Substitutions in an antibody Fv against krait phospholipase A2

The target is basic phospholipase A2 3 from Bungarus caeruleus: NLQQFKNMIQCAGTRTWTAYINYGCYCGKGGSGTPVDKLDRCCYTHDHCYNQADSIPGCNPNIKTYSYTCTQPNITCTRTADACAKFLCDCDRTAAICFASAPYNINNIMISASNSCQ

The starting Fv, with its heavy chain (HC) and light chain (LC) each numbered sequentially: VH: EVQLVQSGAEVKKPGASVKVSCKASGYTLTSDLMHWVRQAPGQGLEWIGYINPAAGRTTYARKFQGRVTMTADTSTSTVYMELSSLRSEDTAVYYCARFVYKGKTVSYYWGQGTLVTVSS VL: DVQVTQSPSSLSASVGDRVTITCRSSQSDLSFYQMVIISWYLHKPGKAPQLLIYEDDRRASGVPDRFSGSGSGTDFTLTISSLQPEDFATYYCQQVFGGTYTFGQGTKVEIK

Structure prediction before any mutation:
Amino acid sequence: NLQQFKNMIQCAGTRTWTAYINYGCYCGKGGSGTPVDKLDRCCYTHDHCYNQADSIPGCNPNIKTYSYTCTQPNITCTRTADACAKFLCDCDRTAAICFASAPYNINNIMISASNSCQ
Amino acid sequence: EVQLVQSGAEVKKPGASVKVSCKASGYTLTSDLMHWVRQAPGQGLEWIGYINPAAGRTTYARKFQGRVTMTADTSTSTVYMELSSLRSEDTAVYYCARFVYKGKTVSYYWGQGTLVTVSS
Amino acid sequence: DVQVTQSPSSLSASVGDRVTITCRSSQSDLSFYQMVIISWYLHKPGKAPQLLIYEDDRRASGVPDRFSGSGSGTDFTLTISSLQPEDFATYYCQQVFGGTYTFGQGTKVEIK
């Protein structure tokens, strides 16, 4: 769920979850154009991962609780037969690791409406 | 120690423009966004917009688009907010403000405020 | 711009009372990337606003434990567990969404 993803981001990296909400073309509201950097590509992939969850009945990324552990900076999704939980945990884990490894460029904050995203 | 020091009070006539300065010290101006907020007498706080001093890129509240211009001079560590076509309802105290994200820590600083009075 | 509404506009309370102020965003959809982020400020006449709560529920440095933030999605609450004489002030929520900032109308907390 949303709270678990916030916690994963802070497990894997050093920035708070708010750093990743209004960045680039895909870390935030809407999404268009070519991702501007590695971090933006992380968000693009995560958006696509969540879209794939639509094929799983009742699989809402915002509410569905999965099980995971954090041994900082390592995130481990708990083995489960619940297809939705497994899929969403993997989406969020992959994104949190991706965010932690990507350079953060202040010039790419709040650019989603700019020519760079067209 | 971070400090934001604003220019002094101004009295303007309707239709004029005002340019308020905010000089930053104790940090590198280009490392953070600078916001502008105002409060009219008897009213609540109102966000005007921000500037990213590193890129000169601005975002303004819809209400102020077309009337506000924000600029930065990195050589003097100063940001400016200019509001044009002044009306009596633009009478307010104008603040510059800074938010800092350092890892998981947030710190917040306000300028002392600049009173702008618009009267005939 | 997405609006934010505070409730109540004013309230009267005594020292020691528990006070609750709410803030509701007009944004209806919830997702990680389209979340509303709420901060709470205390403002007294003649002083700069003081940050109390940021990122919905985190207390700013030096803010007493009696202040707490809660909520998520579109509905957020500032709670003062035991009101003190210095807490009589106007409180504002500030919403961040889509790169823009919006202040609530304010809640004036007055002595009963």
């Amino acid at each position: 769920n949303l709270q678990q993803f916030k916690n994963m981001i802070q497990c894997a990296g050093t920035r708070t979850w708010t750093a990743y909400i209004n960045y680039g073309c895909y870390c935030g509201k809407g999404g268009s154009g070519t991702p501007v950097d590695k971090l933006d590509r992380c968000c693009y992939t995560h958006d696509h991962c969540y879209n794939q969850a639509d094929s799983i009945p009742g699989c809402n990324p915002n509410i569905k609780t999965y099980s995971y552990t954090c041994t900082q900076p390592n995130i481990t999704c708990t083995r489960t037969a619940d297809a939705c939980a497994k899929f969403l945990c993997d989406c969020d884990r992959t994104a949190a690791i991706c965010f932690a490894s990507a350079p953060y460029n202040i010039n790419n904050i709040m650019i989603s409406a700019s020519n760079s995203c067209q | 120690e971070v400090q934001l020091v604003q220019s002094g009070a101004e009295v303007k006539k309707p239709g004029a423009s005002v340019k308020v300065s905010c000089k930053a010290s104790g940090y590198t101006l280009t490392s953070d966004l600078m916001h502008w907020v105002r409060q009219a007498p008897g009213q609540g706080l109102e966000w005007i917009g921000y500037i990213n001093p590193a890129a000169g890129r601005t975002t303004y509240a819809r209400k102020f688009q077309g009337r506000v211009t924000m600029t930065a001079d990195t050589s003097t560590s100063t940001v400016y907010m200019e509001l044009s076509s002044l009306r009596s309802e633009d009478t307010a105290v104008y603040y510059c403000a800074r938010f800092v994200y350092k890892g998981k820590t947030v710190s917040y600083y306000w300028g002392q405020g600049t009173l702008v009075t618009v009267s005939s | 711009d997405v609006q934010v509404t505070q409730s109540p506009s004013s309230l009267s309370a005594s020292v020691g009372d528990r006070v609750t102020i709410t803030c509701r965003s007009s944004q209806s959809d919830l997702s990680f990337y389209q979340m509303v982020i709420i901060s709470w400020y205390l403002h007294k006449p003649g002083k700069a606003p003081q940050l109390l709560i940021y990122e919905d529920d985190r207390r700013a440095s030096g803010v007493p434990d009696r202040f707490s933030g809660s909520g998520s999605g579109t509905d957020f609450t500032l709670t003062i567990s035991s009101l003190q004489p210095e807490d009589f002030a106007t409180y504002y929520c500030q919403q961040v969404f889509g790169g823009t900032y919006t202040f609530g109308q304010g809640t004036k907390v007055e002595i009963k």

All structures and binding effects described here are computed predictions, and none has been measured.

1. What does LC V96F do in CDR-L3? Prediction: The variant ranks about level with the starting design, which remains the template. LC Val96 has no steady target contact, whereas the larger phenylalanine reaches target Ile21 and Asn22. Some HC contacts also form, while LC Tyr33 stops packing against target His46. Added contacts do not necessarily improve a design.

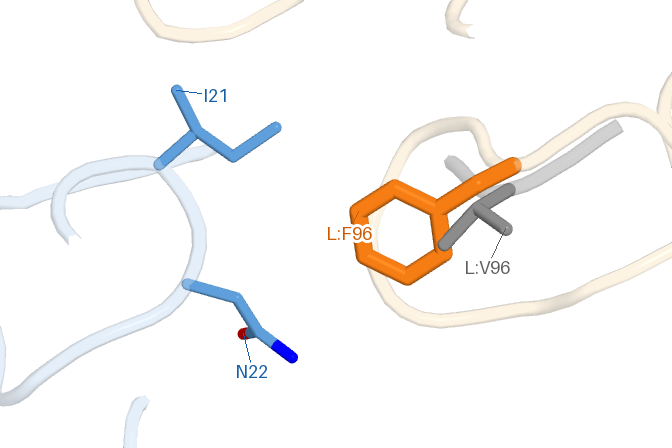
LC V96F beside target Ile21 and Asn22, with the old side chain gray, the new one orange and target residues blue. Here and below, any dashes link polar atoms that lie close in one sampled model; the discussion ignores those that don't recur across predictions.

2. How do HC K102W in CDR-H3 and LC G98Q in CDR-L3 fare together? Prediction: The pair ranks far higher and becomes the template. HC Lys102 has no steady partner, but tryptophan lies against target Tyr104, Ile106 and Ile109, a hydrophobic patch suited to its ring. LC Gln98 replaces a glancing contact with a backbone hydrogen bond to target Asn22 and packs against target Lys29. Either substitution, or both, could supply the gain.

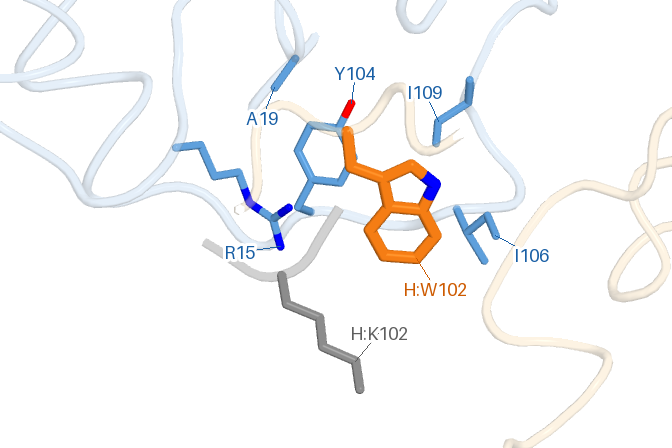
HC K102W with target Arg15, Ala19, Tyr104, Ile106 and Ile109, the old binder overlaid on the new pose.

3. What follows from HC R57L in CDR-H2, LC I37V in CDR-L1 and LC G99L in CDR-L3? Prediction: This variant underperforms the template in silico. HC Leu57 still meets target Ile111 but loses arginine's hydrogen bond to the target Asn107 backbone. LC Val37 falls short of target Ile21. LC Leu99 adds packing against target Asn22 and Met110, while neighboring LC Gln98 loses its bond to that asparagine. The lost hydrogen bonds may outweigh the new packing.

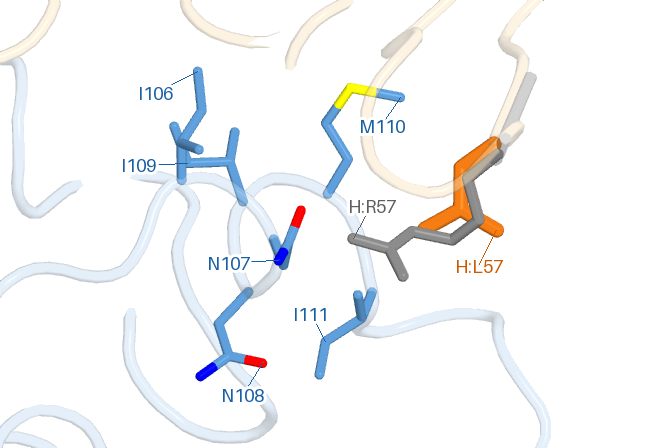
HC R57L with the target segment from Ile106 to Ile111.

4. What happens with HC Y50L and A55S in CDR-H2, plus HC K104R in CDR-H3? Prediction: The set is predicted to weaken binding greatly and is dropped. HC Arg104 bonds to the target backbone at Gln10, Gly13 and Thr14, where lysine only grazes target Arg15. HC Leu50 keeps contact with target Met110, and HC Ser55 finds no steady partner. However, HC Leu33 leaves target Met110, and HC Asn52 loses its bond to the target Ile106 backbone. A looser hold on that segment may explain the drop.

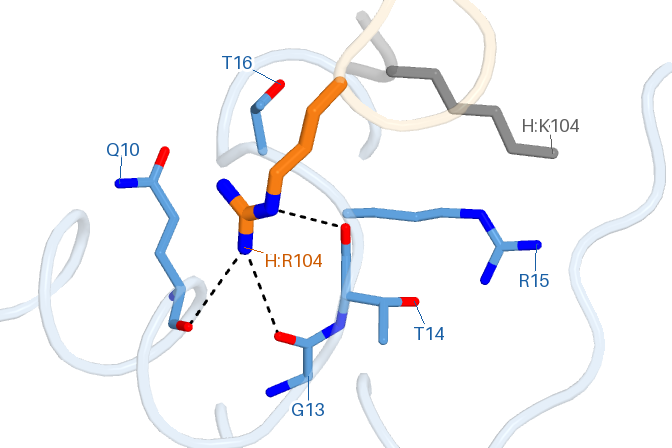
HC K104R with target Gln10, Gly13, Thr14, Arg15 and Thr16.

5. What does LC I37V do alone? Prediction: The ranking is essentially unchanged, and the template keeps isoleucine. Valine, shorter by a carbon, retains target Trp17 and Thr18 but loses target Ile21. That contact seems dispensable, so the decline in variant 3 probably comes from its other substitutions or from the combination.

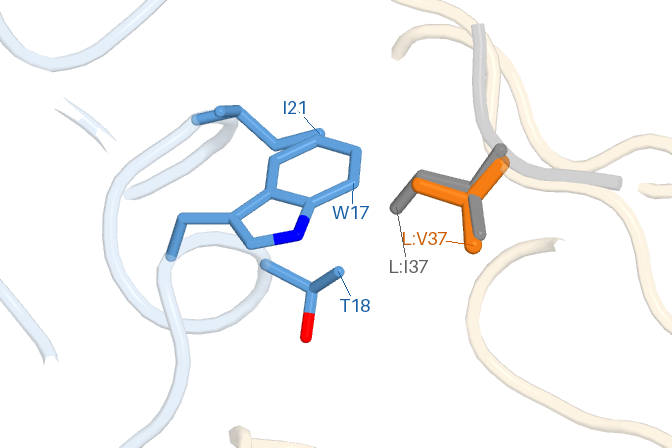
LC I37V with target Trp17, Thr18 and Ile21.

6. How does the template respond to HC A55V and R57Y with LC M35P in CDR-L1? Prediction: The variant ranks far lower and is set aside. The pose shifts, and neither HC Val55 nor HC Tyr57 holds a steady contact, so arginine's links to target Asn107 and Ile111 vanish. LC Pro35 keeps target Trp17 but exchanges target Lys6 for Ile21. Proline restricts the backbone and may reshape CDR-L1, although its effect is not isolated.

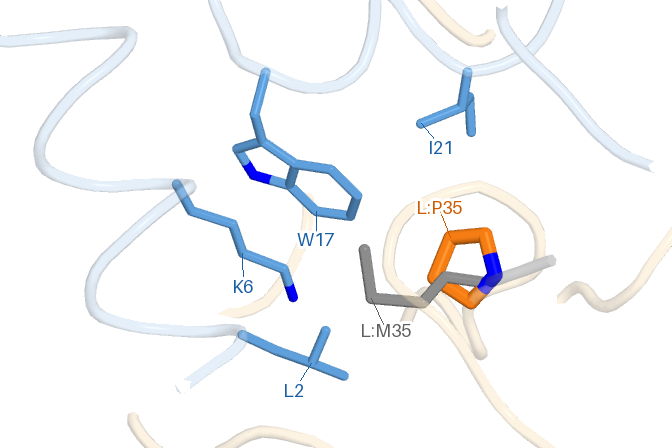
LC M35P with target Leu2, Lys6, Trp17 and Ile21.

7. What about LC F32Q and I37F in CDR-L1, with LC G99N? Prediction: They underperform by a wide margin in silico, and the template stands. No reliable pose emerges, so only the old contacts offer clues. LC Phe32 sits among target Leu2, Phe5, Ile9, Trp17 and Ile21, a hydrophobic pocket that probably suits polar glutamine poorly. Added bulk at LC positions 37 and 99 could also interfere.

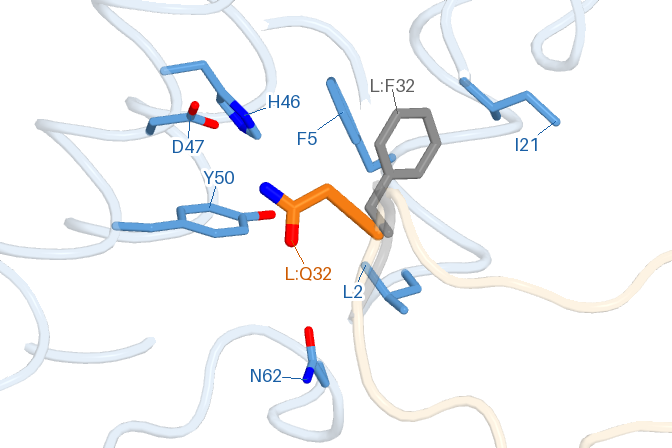
LC F32Q with target residues including Leu2, Phe5, Ile21 and His46.

8. What comes of combining HC R57Y, HC W102D and LC Q98L? Prediction: The combination ranks higher and is carried forward as the template. HC Tyr57 bonds to the backbone of target Ile109, in place of arginine's bond to Asn107, and packs against target Met110, Ile111 and Ser114. HC Asp102 gives up the hydrophobic patch for a salt bridge and a backbone hydrogen bond with positively charged target Arg15. LC Leu98 keeps the backbone bond to target Asn22 and contacts target Gly28 and Lys29. No single substitution can take the credit, and the contrast with variant 6 suggests that HC Tyr57 depends on its surroundings.

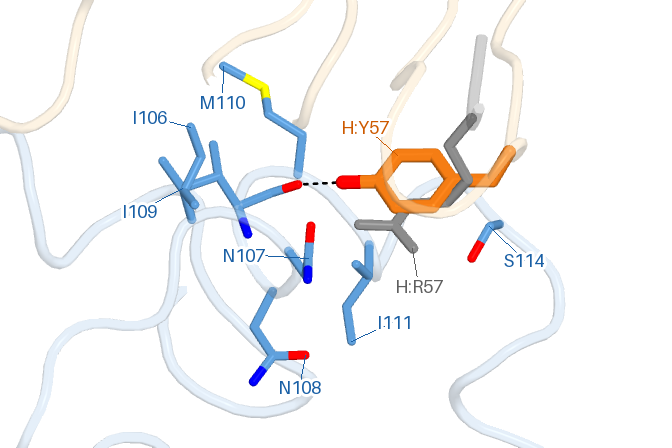
HC R57Y with target Ile106 through Ile111 and Ser114.

9. What is the effect of LC L98G, which returns this position to its starting residue? Prediction: It is predicted to strengthen binding and gives the new template. Glycine only brushes target Asn22 and Lys29, giving up leucine's packing and backbone bond, while LC Phe97 now rests against that lysine. The contacts alone do not explain the gain, but glycine's flexibility may let CDR-L3 settle with less strain.

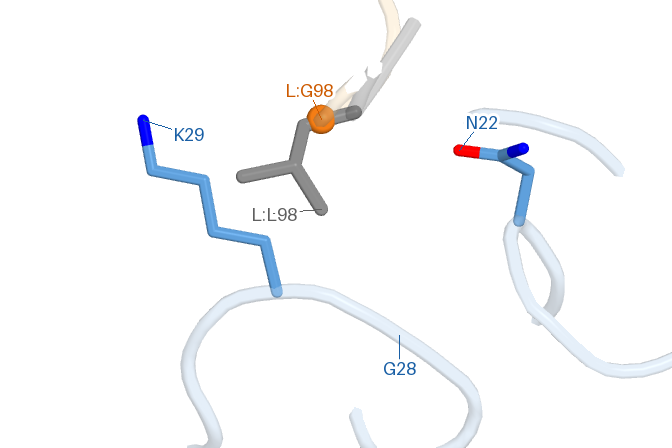
LC L98G with target Asn22, Gly28 and Lys29.

10. How do HC Y57E and the CDR-L2 substitution LC D56L perform? Prediction: They rank far below the template and are not kept. The complex cannot be modelled with confidence. Glutamate puts a charge where the HC Tyr57 ring meets target Ile111 and Ser114, which may be costly. LC Asp56 only skims target Trp17, but its replacement could also matter.

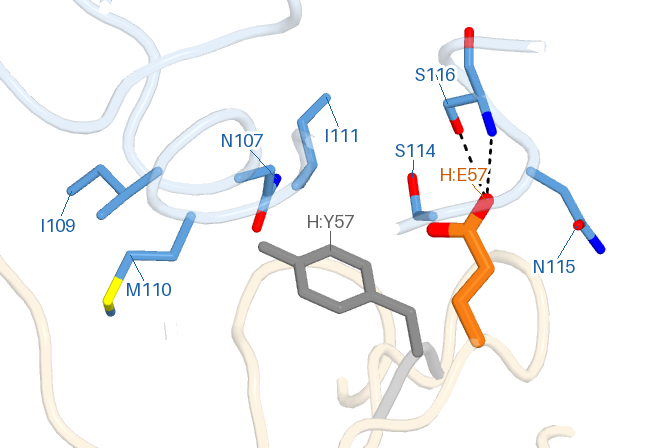
HC Y57E with target residues including Ile109, Met110, Ile111 and Ser114.

11. What does LC I37W do by itself? Prediction: Binding is predicted to weaken sharply, so isoleucine stays. LC Ile37 fits against target Trp17, Thr18 and Ile21, and with tryptophan there is no dependable pose. Valine is tolerated here and phenylalanine is part of the steep drop in variant 7, which suggests too little room for an aromatic ring.

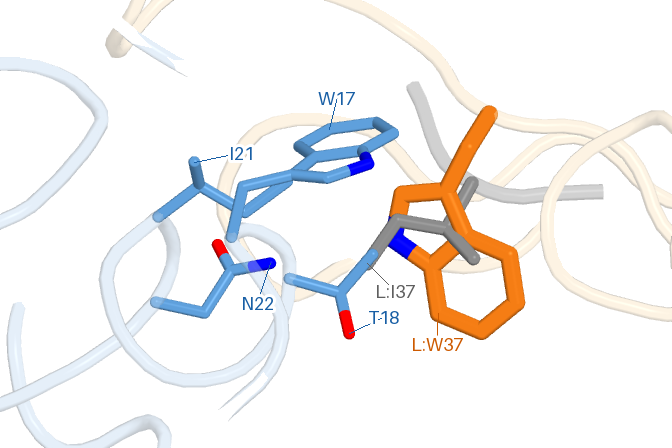
LC I37W with target Trp17, Thr18, Ile21 and Asn22.

12. Where do HC N52Q and Y57M in CDR-H2, with LC V96H, place the design? Prediction: It ranks far lower, leaving the template unchanged. In a shifted pose, HC Gln52 takes over tyrosine's bond to the target Ile109 backbone, and HC Met57 still meets target Ile111 and Ser114. But LC His96 loses valine's contact with target Met110, HC Tyr50 also leaves that methionine, and HC Asp102 loses its backbone bond to target Arg15. Disrupted packing around the methionine is a plausible cause.

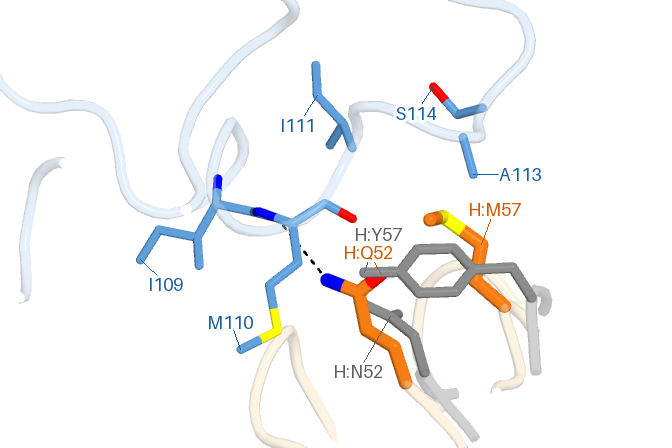
HC Y57M and N52Q with target Ile109, Met110, Ile111, Ala113 and Ser114, the old binder overlaid on the new pose.

13. What results from LC R58Y in CDR-L2? Prediction: The variant greatly underperforms in silico and is discarded. LC Arg58 makes only slight contact with target Thr16 in the template, yet tyrosine leaves the binding pose uncertain. So faint a contact does not account for the loss, and an indirect role in supporting the loop is possible.

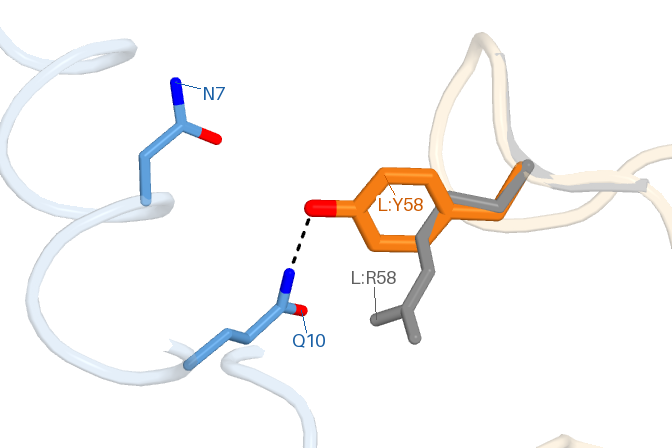
LC R58Y with target Asn7 and Gln10, the old binder overlaid on the new pose.

14. How does a variant with HC Y57M, HC K104R and LC Y33H in CDR-L1 compare? Prediction: It ranks far lower, and the template holds. Its placement on the target is unreliable. In the template, LC Tyr33 packs against target Cys27, Gly28, Cys43, His46 and Asp47 and hydrogen-bonds to that histidine. A smaller ring may not fill this site, but both HC substitutions also occur in earlier low-ranking variants, so the cause is unresolved.

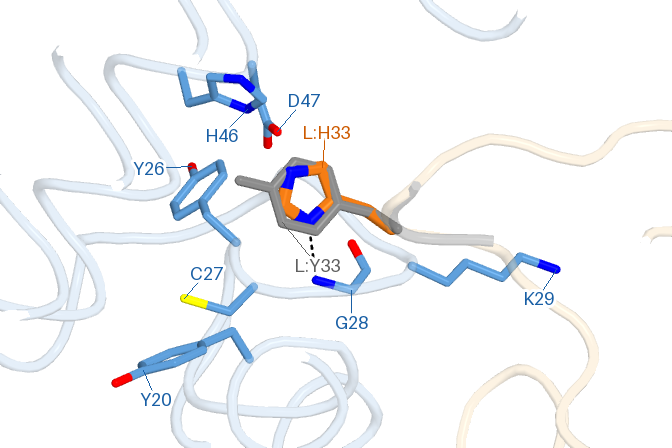
LC Y33H with target residues including Cys27, Gly28, Lys29, His46 and Asp47.

15. What does HC D32T do in CDR-H1? Prediction: It performs on a par with the template in silico and is not adopted. Aspartate grazes target Ile106, and threonine grazes target Asn107. HC Tyr57 trades packing against target Ile111 for bonds to the backbone of target Ala113 and Ser114. HC position 32 appears peripheral, with little need for its charge.

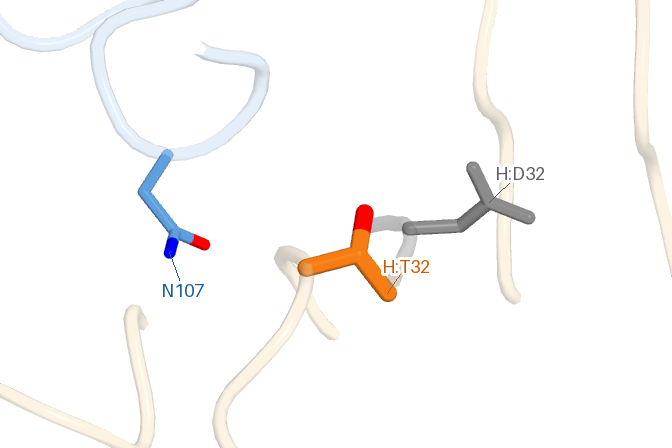
HC D32T with target Asn107.

16. What happens when CDR-L3 takes LC G98V and Y101Q? Prediction: The pair is predicted to weaken binding substantially and is left out. LC Val98 only skims target Met110, while LC Gln101 packs against it as tyrosine does. Farther away, LC Phe32 loses target Leu2 and Ile21, and LC Tyr33 stops packing against target His46. Despite some new contacts, the CDR-L3 changes seem to disturb the seating of CDR-L1.

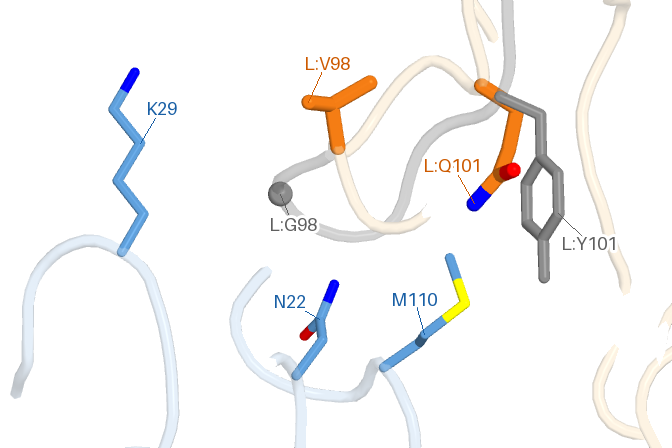
LC G98V and Y101Q with target Asn22, Lys29 and Met110.

17. How do HC G103E in CDR-H3 and LC E55H in CDR-L2 affect the design? Prediction: It ranks about the same, so the template is retained. HC Glu103 packs against target Arg15 and, like glycine, bonds to the target Thr16 backbone, but HC Asp102 loses its salt bridge. LC His55 keeps the hydrogen bond to target Thr18 and drops the one to target Thr16. Gains and losses may roughly cancel.

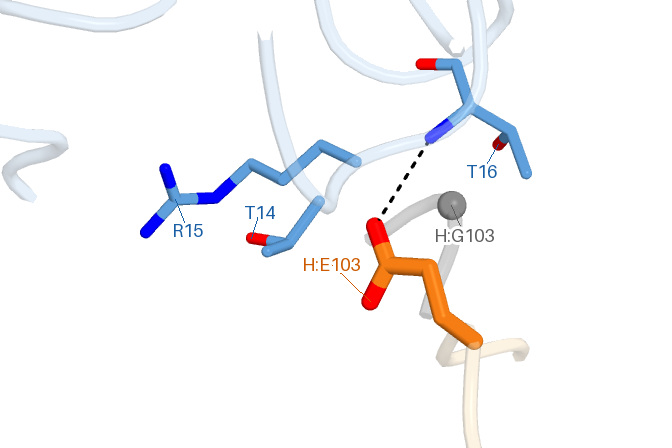
HC G103E with target Thr14, Arg15 and Thr16, the old binder overlaid on the new pose.

18. What do LC L30T and F32V do together in CDR-L1? Prediction: They underperform heavily in silico, and neither is kept. No trustworthy pose is found. LC Leu30 only brushes target Leu2 and Asn62, whereas LC Phe32 occupies the hydrophobic pocket, making it the likelier source of the loss. Valine is nonpolar but may be too small to replace the ring.

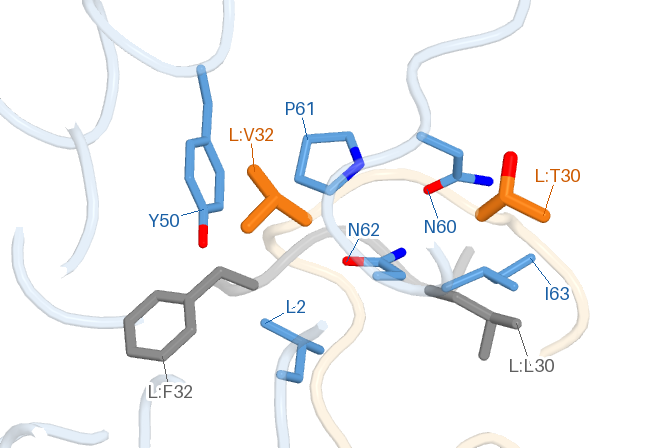
LC F32V and L30T with target residues including Leu2, Tyr50 and Asn62, the old binder overlaid on the new pose.

19. What is the outcome of HC Y57N with LC Q34D in CDR-L1? Prediction: The variant ranks far below the template and is not carried forward. Its pose is too uncertain to interpret. Asparagine lacks the ring that meets target Ile111 and Ser114. LC Gln34 lies against target Lys29, and although aspartate offers a charge opposite to the lysine's, it has less reach. Either substitution could be responsible.

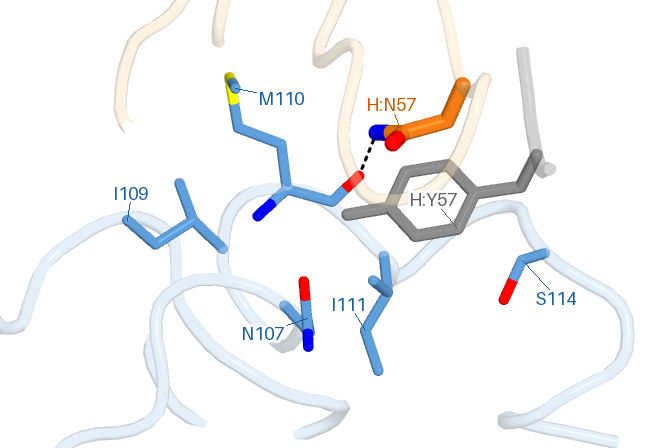
HC Y57N with target Asn107, Ile109, Met110, Ile111 and Ser114.

The best design overall is variant 9, which ranks far higher than the start and has a confidently predicted interface. It differs from the start only by HC R57Y and HC K102D.

Its sequence is: VH: EVQLVQSGAEVKKPGASVKVSCKASGYTLTSDLMHWVRQAPGQGLEWIGYINPAAGYTTYARKFQGRVTMTADTSTSTVYMELSSLRSEDTAVYYCARFVYDGKTVSYYWGQGTLVTVSS VL: DVQVTQSPSSLSASVGDRVTITCRSSQSDLSFYQMVIISWYLHKPGKAPQLLIYEDDRRASGVPDRFSGSGSGTDFTLTISSLQPEDFATYYCQQVFGGTYTFGQGTKVEIK

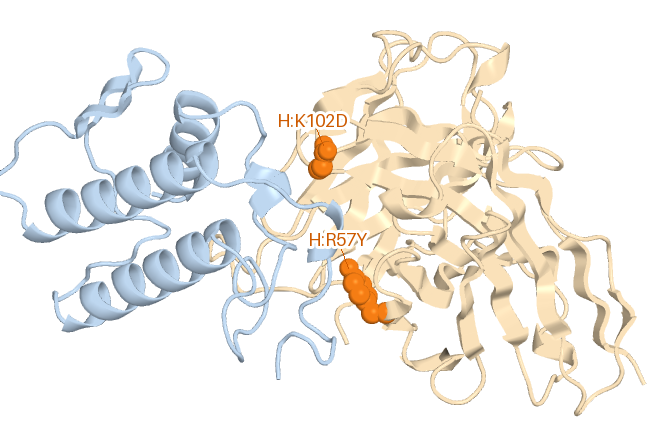
The final complex, with the target pale blue, the binder pale orange and side chains that differ from the start as orange spheres.

The predictions favor a binder anchored by CDR-L1. LC Phe32 places a large nonpolar ring in the pocket lined by target Leu2, Phe5, Ile9, Trp17, Tyr20 and Ile21, and LC Tyr33 brings a ring and a hydrogen bond to target His46. Neither is changed alone, so their importance is inferred. Nearby, LC Met35 adds flexible nonpolar packing, LC position 37 suits a compact isoleucine or valine, and LC position 55 suits a hydrogen-bonding partner for target Thr18.

Elsewhere, they favor enclosing target Met110 with nonpolar and aromatic side chains: HC Leu33, HC Tyr50, LC Val96 and LC Tyr101. The best design also combines HC Tyr57 along target Ile109 to Ser114 with an acidic CDR-H3 residue beside target Arg15, although variant 17 suggests that the HC Asp102 salt bridge is replaceable. At LC position 98, glycine ranks above leucine despite making less contact.

The clearest substitutions to avoid are LC I37W and LC R58Y, each predicted to weaken binding greatly on its own. With less certainty, because the evidence comes from combinations, the predictions also disfavor shrinking or removing the rings of LC Phe32 and Tyr33, placing proline at LC position 35, replacing HC Tyr57, or disturbing the side chains around target Met110.